Student: The target is a bacterial peptide-methionine (R)-S-oxide reductase, an enzyme that repairs oxidized methionine in proteins. The site is a patch of strands and surrounding loops, and the binder is a nanobody.

The target sequence is: MTPSERSYPTTKSEQEWREQLTPEEYAVLRQAGTERPGTGEYTDTKTEGVYACRACGAELFTSETKFDSHCGWPSFYSPLAGDSVEYLEDRSLPGRPRVEVRCANCGSHLGHVFEGEGYDTPTDQRFCINSIAMTLRPKDA

The starting nanobody is: EVQLVESGGGLVQAGESLRLSCAASGSILALNSVGWYRQPPGKQREGVAAIIGGRRIKYAESVKGRFAISKANAKNTVYLQMNSLRPEDTAVYYCKVSEDMMLYWGQGTQVTVSS

This is the structural model for those sequences.
């Protein structure tokens, strides 16, 4: 099921999203692209704050759950709230199914979640999220 | 799909050097993240060194200045040069590659450093 086939609280035409977002943002958020690893603004950021969806502004993750997975993308062990994100089966890689993570407010692609990898975190989940899909709202700003 | 085979481990005395190799099946892309982890006896697995996205190198503080990670894309191989080894470096060393946000691990190679 594509973003255009679902009902989200924030809904725009794809043309409206293209006008609002840069081509790089659109490719990730609306076309399910993946940033090159290690290139994202927030990959190694330790600033305290809340990460919001770059497309719609909904709050998605807090810095308190961010950890260094050494995978090359920002990683979190939990979303801000259970309904901040939604999950979709992703079979786009032959023989290697993944779970896509989308913003629950606008349906934008964020990244993927993995479980049971042995990280020393409370949940042993890795929400591996494209940095360009988020905006950091610093605590002290 | 990615399969990883580590080699080069063994028993050495403190102060000596070892070079670990990790041969990957398929293609290690220049932009993929690769790295080495280790699991000391009775401890959790810990990161040792990584090349993030083919460009940014990170080391655990305990190995800085002694260990060097590198890769040879033409040989599809990642290396860890370990110098000035100490008994606390004793561990099973694992190669890791991330591709399309997925992680792949080798089976590990034992490194034992006697005093």
């Amino acid at each position: 099921m594509t973003p255009s086939e679902r009902s989200y609280p924030t809904t725009k035409s794809e043309q409206e999203w293209r006008e609002q977002l840069t081509p790089e943002e659109y490719a990730v958020l609306r076309q399910a692209g993946t940033e090159r690893p290690g290139t994202g603004e927030y990959t190694d950021t330790k600033t305290e704050g809340v990460y919001a969806c770059r497309a719609c502004g909904a709050e998605l993750f807090t810095s308190e759950t961010k950890f260094d997975s050494h995978c090359g993308w920002p990683s979190f062990y939990s979303p801000l709230a259970g309904d901040s994100v939604e999950y979709l089966e992703d079979r786009s890689l032959p023989g290697r199914p993944r779970v896509e993570v989308r913003c629950a407010n606008c349906g934008s692609h964020l990244g993927h979640v993995f479980e049971g990898e042995g990280y020393d975190t409370p949940t042993d989940q890795r929400f591996c999220i494209n940095s360009i899909a988020m905006t950091l709202r610093p605590k002290d700003a | 799909e990615v399969q990883l085979v580590e080699s080069g481990g063994g028993l050495v005395q403190a102060g000596e050097s070892l070079r670990l190799s990790c041969a990957a099946s398929g293609s290690i892309l220049a932009l993929n993240s690769v790295g080495w982890y280790r699991q000391p006896p009775g401890k959790q697995r810990e990161g040792v060194a990584a090349i993030i996205g083919g460009r940014r190198i990170k080391y655990a503080e305990s190995v800085k200045g002694r260990f060097a990670i590198s890769k040879a894309n033409a040989k599809n191989t990642v290396y860890l040069q370990m110098n000035s080894l100490r008994p606390e470096d004793t561990a099973v060393y694992y190669c890791k590659v991330s591709e399309d946000m997925m992680l792949y691990w080798g089976q590990g190679t034992q490194v034992t450093v006697s005093s």

Tutor: All structures and binding outcomes here come from computation, not measurement. Residues are numbered sequentially along each chain, without an antibody scheme. Each variant is built on the incumbent, the best design so far, and compared with it.

Student: Were the binder to carry S33D, in CDR1, how would it fare?

Tutor: Likely worse than the starting design. Binder S33 hydrogen-bonds to the backbone of target C71. The aspartate variant yields no reliable model of the complex, so contacts cannot explain the drop.

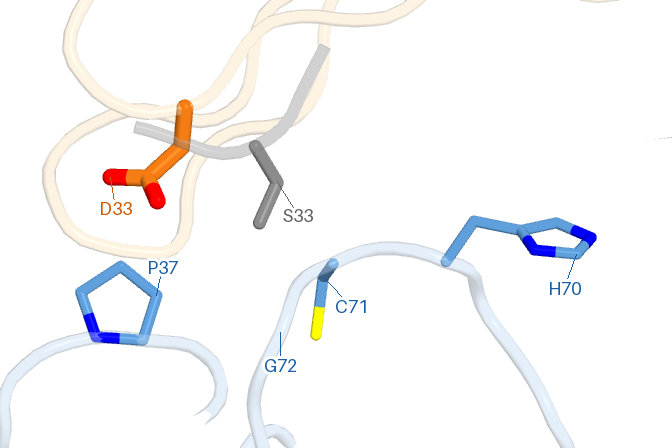
S33D is shown near target P37, H70, C71 and G72, with the old side chain gray, the new one orange and target residues blue. Here and below, any dashes link polar atoms that lie close in one sampled model; the text follows the consensus of the predictions, so the two can differ.

Student: Is I52Q, in CDR2, harmful or helpful?

Tutor: Harmful here, by prediction. Binder I52 rests against target H70, whereas glutamine only grazes target G38 and D44. Binder E99 and D100 also lose their salt bridges to target R96, and new contacts elsewhere apparently fail to compensate.

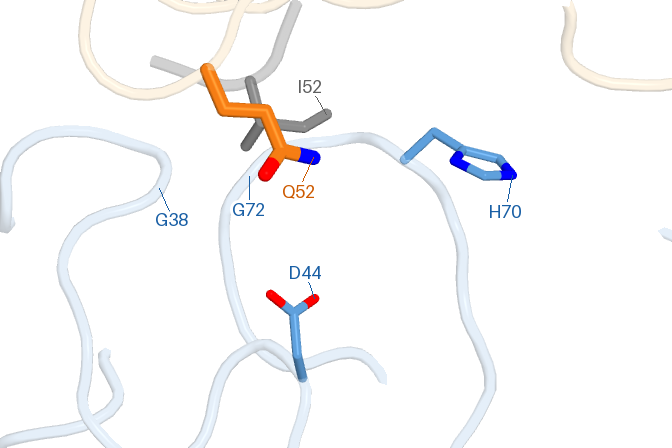
I52Q is shown with target G38, D44, H70 and G72.

Student: Is the L103G variant, in CDR3, predicted to bind more strongly?

Tutor: Yes, it is, and it becomes the incumbent. Leucine lies against target Y119 and R126, while glycine merely brushes E117 and R126. Other binder residues step in: Y37 packs against target Y119, K96 hydrogen-bonds to it, and R45 reaches the backbone of target E117. Some CDR3 contacts go, but removing bulk may let the surfaces fit better.

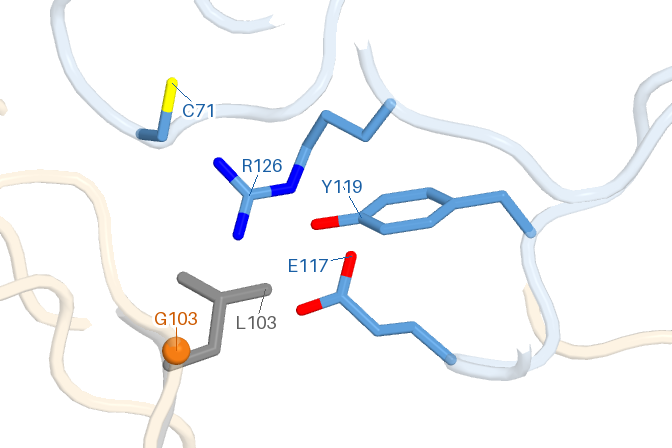
L103G is shown with target E117, Y119 and R126.

Student: Does R56G, in CDR2, leave binding intact?

Tutor: No, it severely impairs predicted binding. Binder R56 forms a salt bridge with target D44, and glycine makes no lasting contact. The acidic residue probably needs its positive partner, though glycine may also loosen the loop.

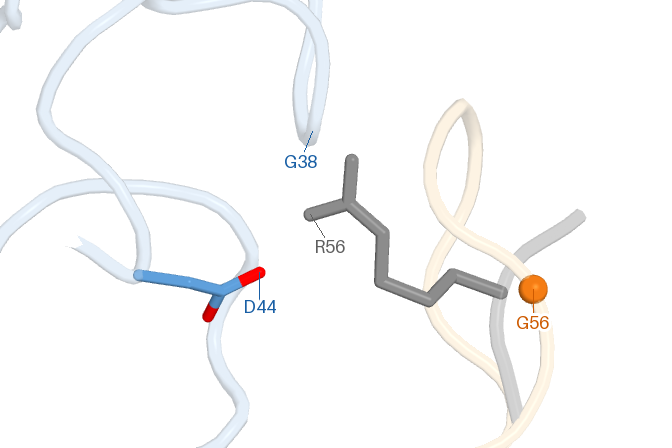
R56G is shown with target G38 and D44.

Student: Is G103M worth synthesizing if my goal is tighter binding?

Tutor: No, it is expected to bind far worse. Methionine contacts target C71, Y119 and R126, but binder K96 loses its hydrogen bond to Y119, and binder W105 leaves target E117. Like leucine, it seems to make its own contacts at its neighbours' expense.

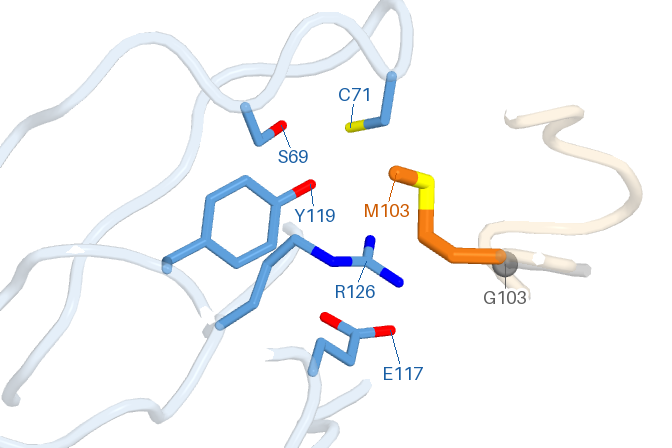
G103M is shown with target C71, E117, Y119 and R126.

Student: How would G53V, in CDR2, fare against the incumbent?

Tutor: Far worse, the predictions say. Glycine only skims target P37 and valine packs against it, while binder M101 loses touch with target N130. These contacts hardly explain so large a drop. Perhaps the loop needs a backbone shape that glycine adopts more easily.

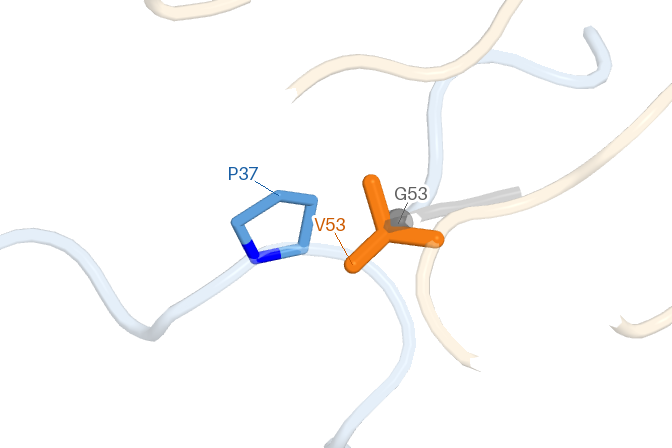
G53V is shown with target P37.

Student: With L103G in place, is S33D harmful or helpful?

Tutor: Neither, as modelled, so the incumbent keeps serine. Aspartate stays against target C71, and the hydrogen bond moves from the backbone of C71 to that of G72. That looks like an even trade, although the same mutation ranks worse in the starting design.

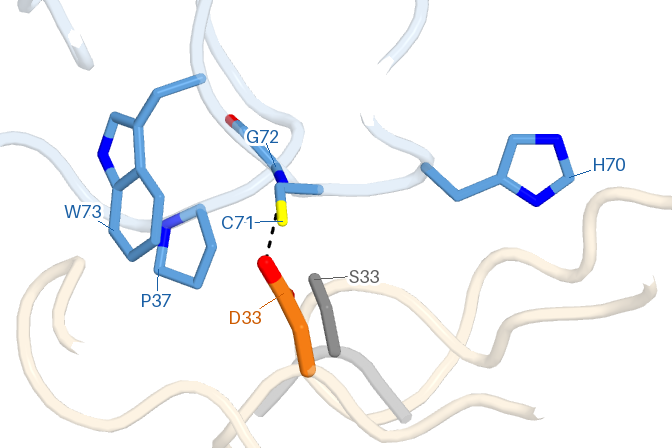
S33D is shown with target H70, C71, G72 and W73.

Student: Is the G103R variant predicted to bind more strongly?

Tutor: No, its predicted binding is much weaker. No trustworthy arrangement emerges to compare with glycine's light contact with target E117 and R126. Crowding by a long side chain would fit the leucine and methionine results.

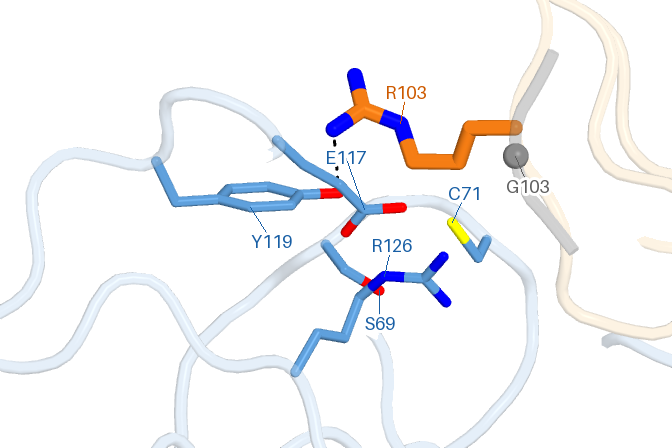
G103R is shown with target E117, Y119 and R126.

Student: Does M101F, in CDR3, leave binding intact?

Tutor: No, computed binding falls sharply. Binder M101 sits in a pocket lined by target T34, W73, G111, F114, C128, I129 and N130, and its backbone hydrogen-bonds to target R126. The phenylalanine variant cannot be placed with confidence. A rigid ring may not fit where flexible methionine does.

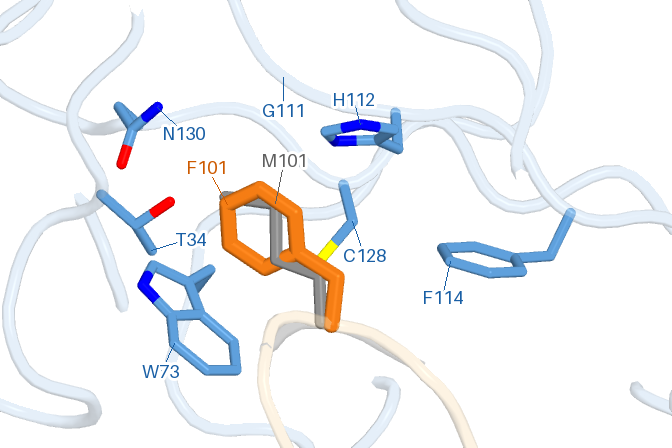
M101F is shown with target T34, W73, F114 and C128.

Student: Is D100A, next door, worth making for tighter binding?

Tutor: Probably not; predicted binding looks unchanged, and D100 stays. Alanine gives up packing against target L93 but keeps the hydrogen bond from its backbone to target R98. That bond needs no particular side chain, which may explain the tolerance.

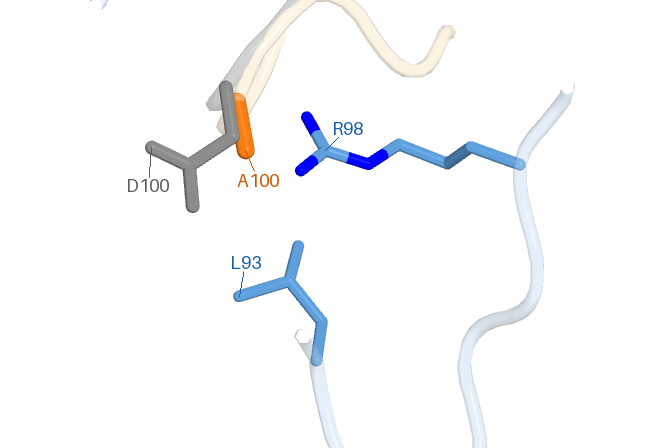
D100A is shown with target L93 and R98.

Student: Were the binder to carry M101W, how would it fare?

Tutor: Likely far worse than the incumbent. Methionine nestles against target W73, F114 and C128, but tryptophan gives no dependable complex. Together with phenylalanine, this suggests that a hydrophobic side chain must also match the pocket's size and shape.

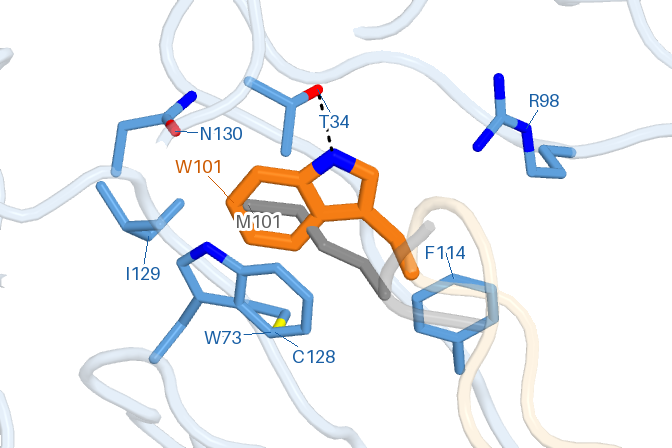
M101W is shown with target W73, F114, C128 and I129.

Student: Is I52Q harmful or helpful on the L103G background?

Tutor: Helpful, according to the predictions, and I52Q/L103G becomes the incumbent. Where isoleucine simply leans on target H70, glutamine now hydrogen-bonds to that residue's backbone and fits against target G38 and G72. An amide plausibly suits the exposed backbone of these loops. In the starting design it makes no such bond, so its value seems to depend on how the rest of the binder sits.

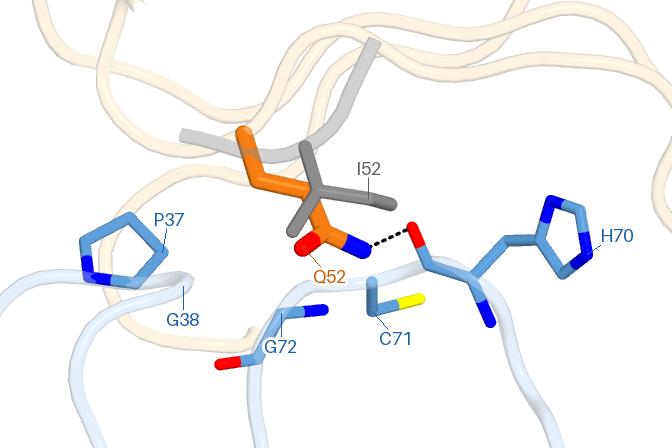
I52Q is shown with target G38, H70 and G72.

Student: Is the M101D variant predicted to bind more strongly?

Tutor: No, it is expected to bind far more weakly. There is no credible bound structure to inspect. Presumably a short, charged aspartate cannot replace methionine's packing against target W73 and F114, and is costly to bury.

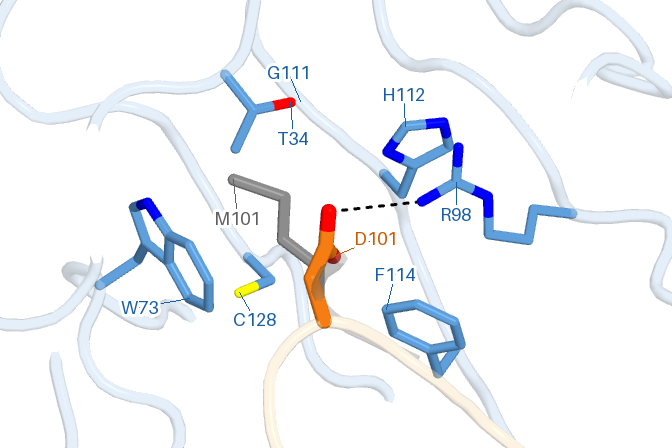
M101D is shown with target T34, W73, F114 and C128.

Student: Does S98W, in CDR3, leave binding intact?

Tutor: No, modelled binding suffers badly. Serine scarcely meets target C71 and W73, while tryptophan presses on H70 and C71. Despite some added packing elsewhere, binder Y37 loses target H70 and Y119, and binder Q44 loses its hydrogen bond to the Y119 backbone. The large ring may wedge the framework away.

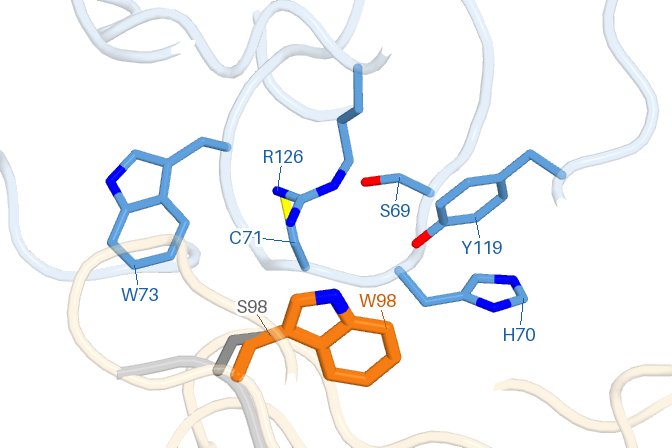
S98W is shown with target H70, C71, W73 and Y119.

Student: Is K58S, in CDR2, worth synthesizing for tighter binding?

Tutor: No, it is predicted to bind much worse. Binder K58 forms salt bridges with target D44 and D68 and lies against H70. Serine offers only a hydrogen bond to H70, and binder Y37 and Q44 lose contacts with target Y119. As with binder R56, positive charge facing this acidic patch seems important.

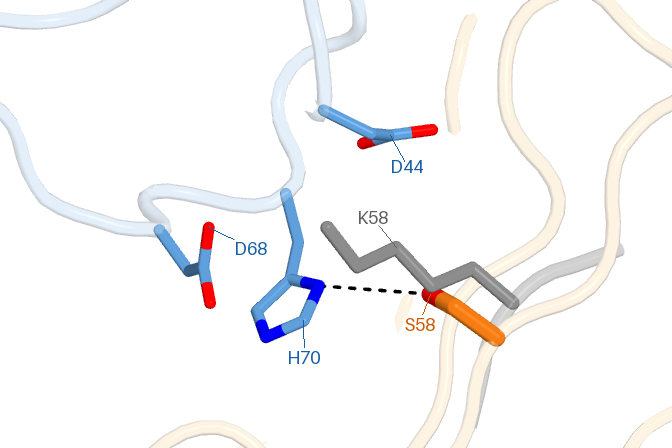
K58S is shown with target D44, D68 and H70.

Student: How would G103P fare against the incumbent?

Tutor: Better, by prediction, and proline is carried forward. Glycine's faint contacts give way to packing against target F114 and E117, and binder W105 gains a hydrogen bond to E117. Binder M101 and Y104 lose hydrogen bonds to target R126 and R96, respectively. Compact proline probably adds contact without the crowding of longer side chains, and it may stiffen CDR3.

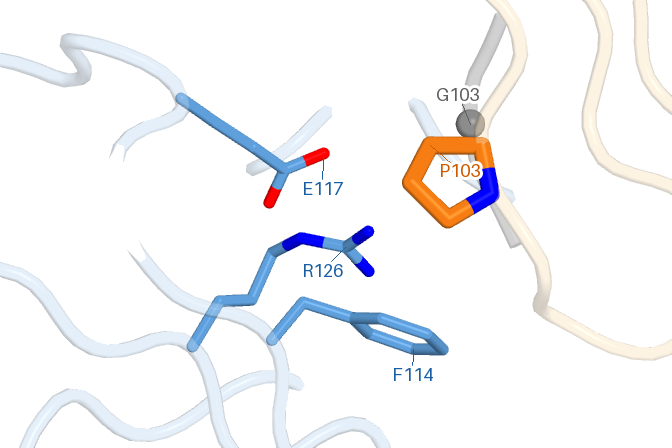
G103P is shown with target F114, E117 and R126.

Student: Is S33A harmful or helpful?

Tutor: Harmful, as computed, so serine stays. Alanine keeps contact with target P37 and adds W73, but lacks the hydroxyl that bonds to the backbone of target C71. Aspartate is tolerated when it bonds to neighbouring G72, so a hydrogen bond to this loop seems to matter.

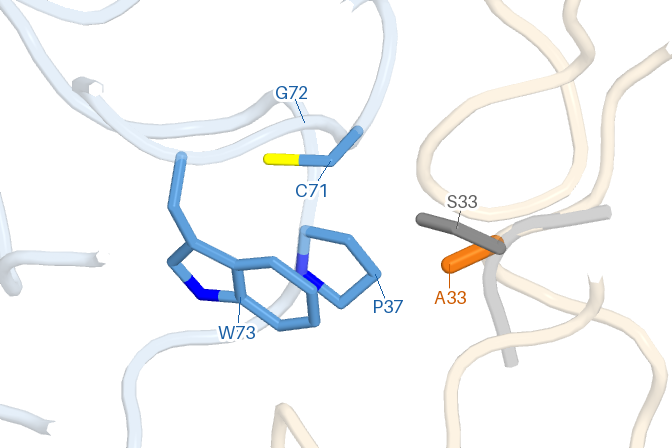
S33A is shown with target P37, C71, G72 and W73.

Student: Which design is best overall?

Tutor: The one carrying I52Q/L103P relative to the start. It is predicted to bind far better than the starting nanobody, and its interface is modelled with confidence.

Its sequence is: EVQLVESGGGLVQAGESLRLSCAASGSILALNSVGWYRQPPGKQREGVAAIQGGRRIKYAESVKGRFAISKANAKNTVYLQMNSLRPEDTAVYYCKVSEDMMPYWGQGTQVTVSS

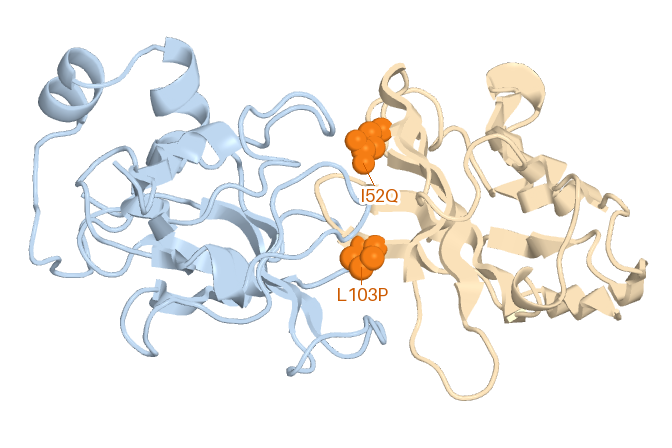
The final complex is shown with the target pale blue, the binder pale orange and the I52Q/L103P side chains as orange spheres.

Student: So what does this target want from a binder?

Tutor: The predictions favor methionine at binder position 101, in the pocket around target W73, F114 and C128. They favor positive charges at 56 and 58, facing the acidic patch of target D44 and D68. Along the backbone of target H70 and C71 they favor hydrogen-bonding side chains: serine at 33 and, once leucine is gone from 103, glutamine at 52. Position 103 does best when compact, with proline ahead of glycine, apparently leaving room for binder Y37 and K96 to engage target Y119. Position 100 tolerates alanine in the background tried.

They argue against aromatic rings or aspartate at 101, long side chains at 103, tryptophan at 98, valine in place of glycine at 53, alanine at 33, and removing the charge at 56 or 58. Added packing at one position tends to be favored only when the contacts around it largely survive.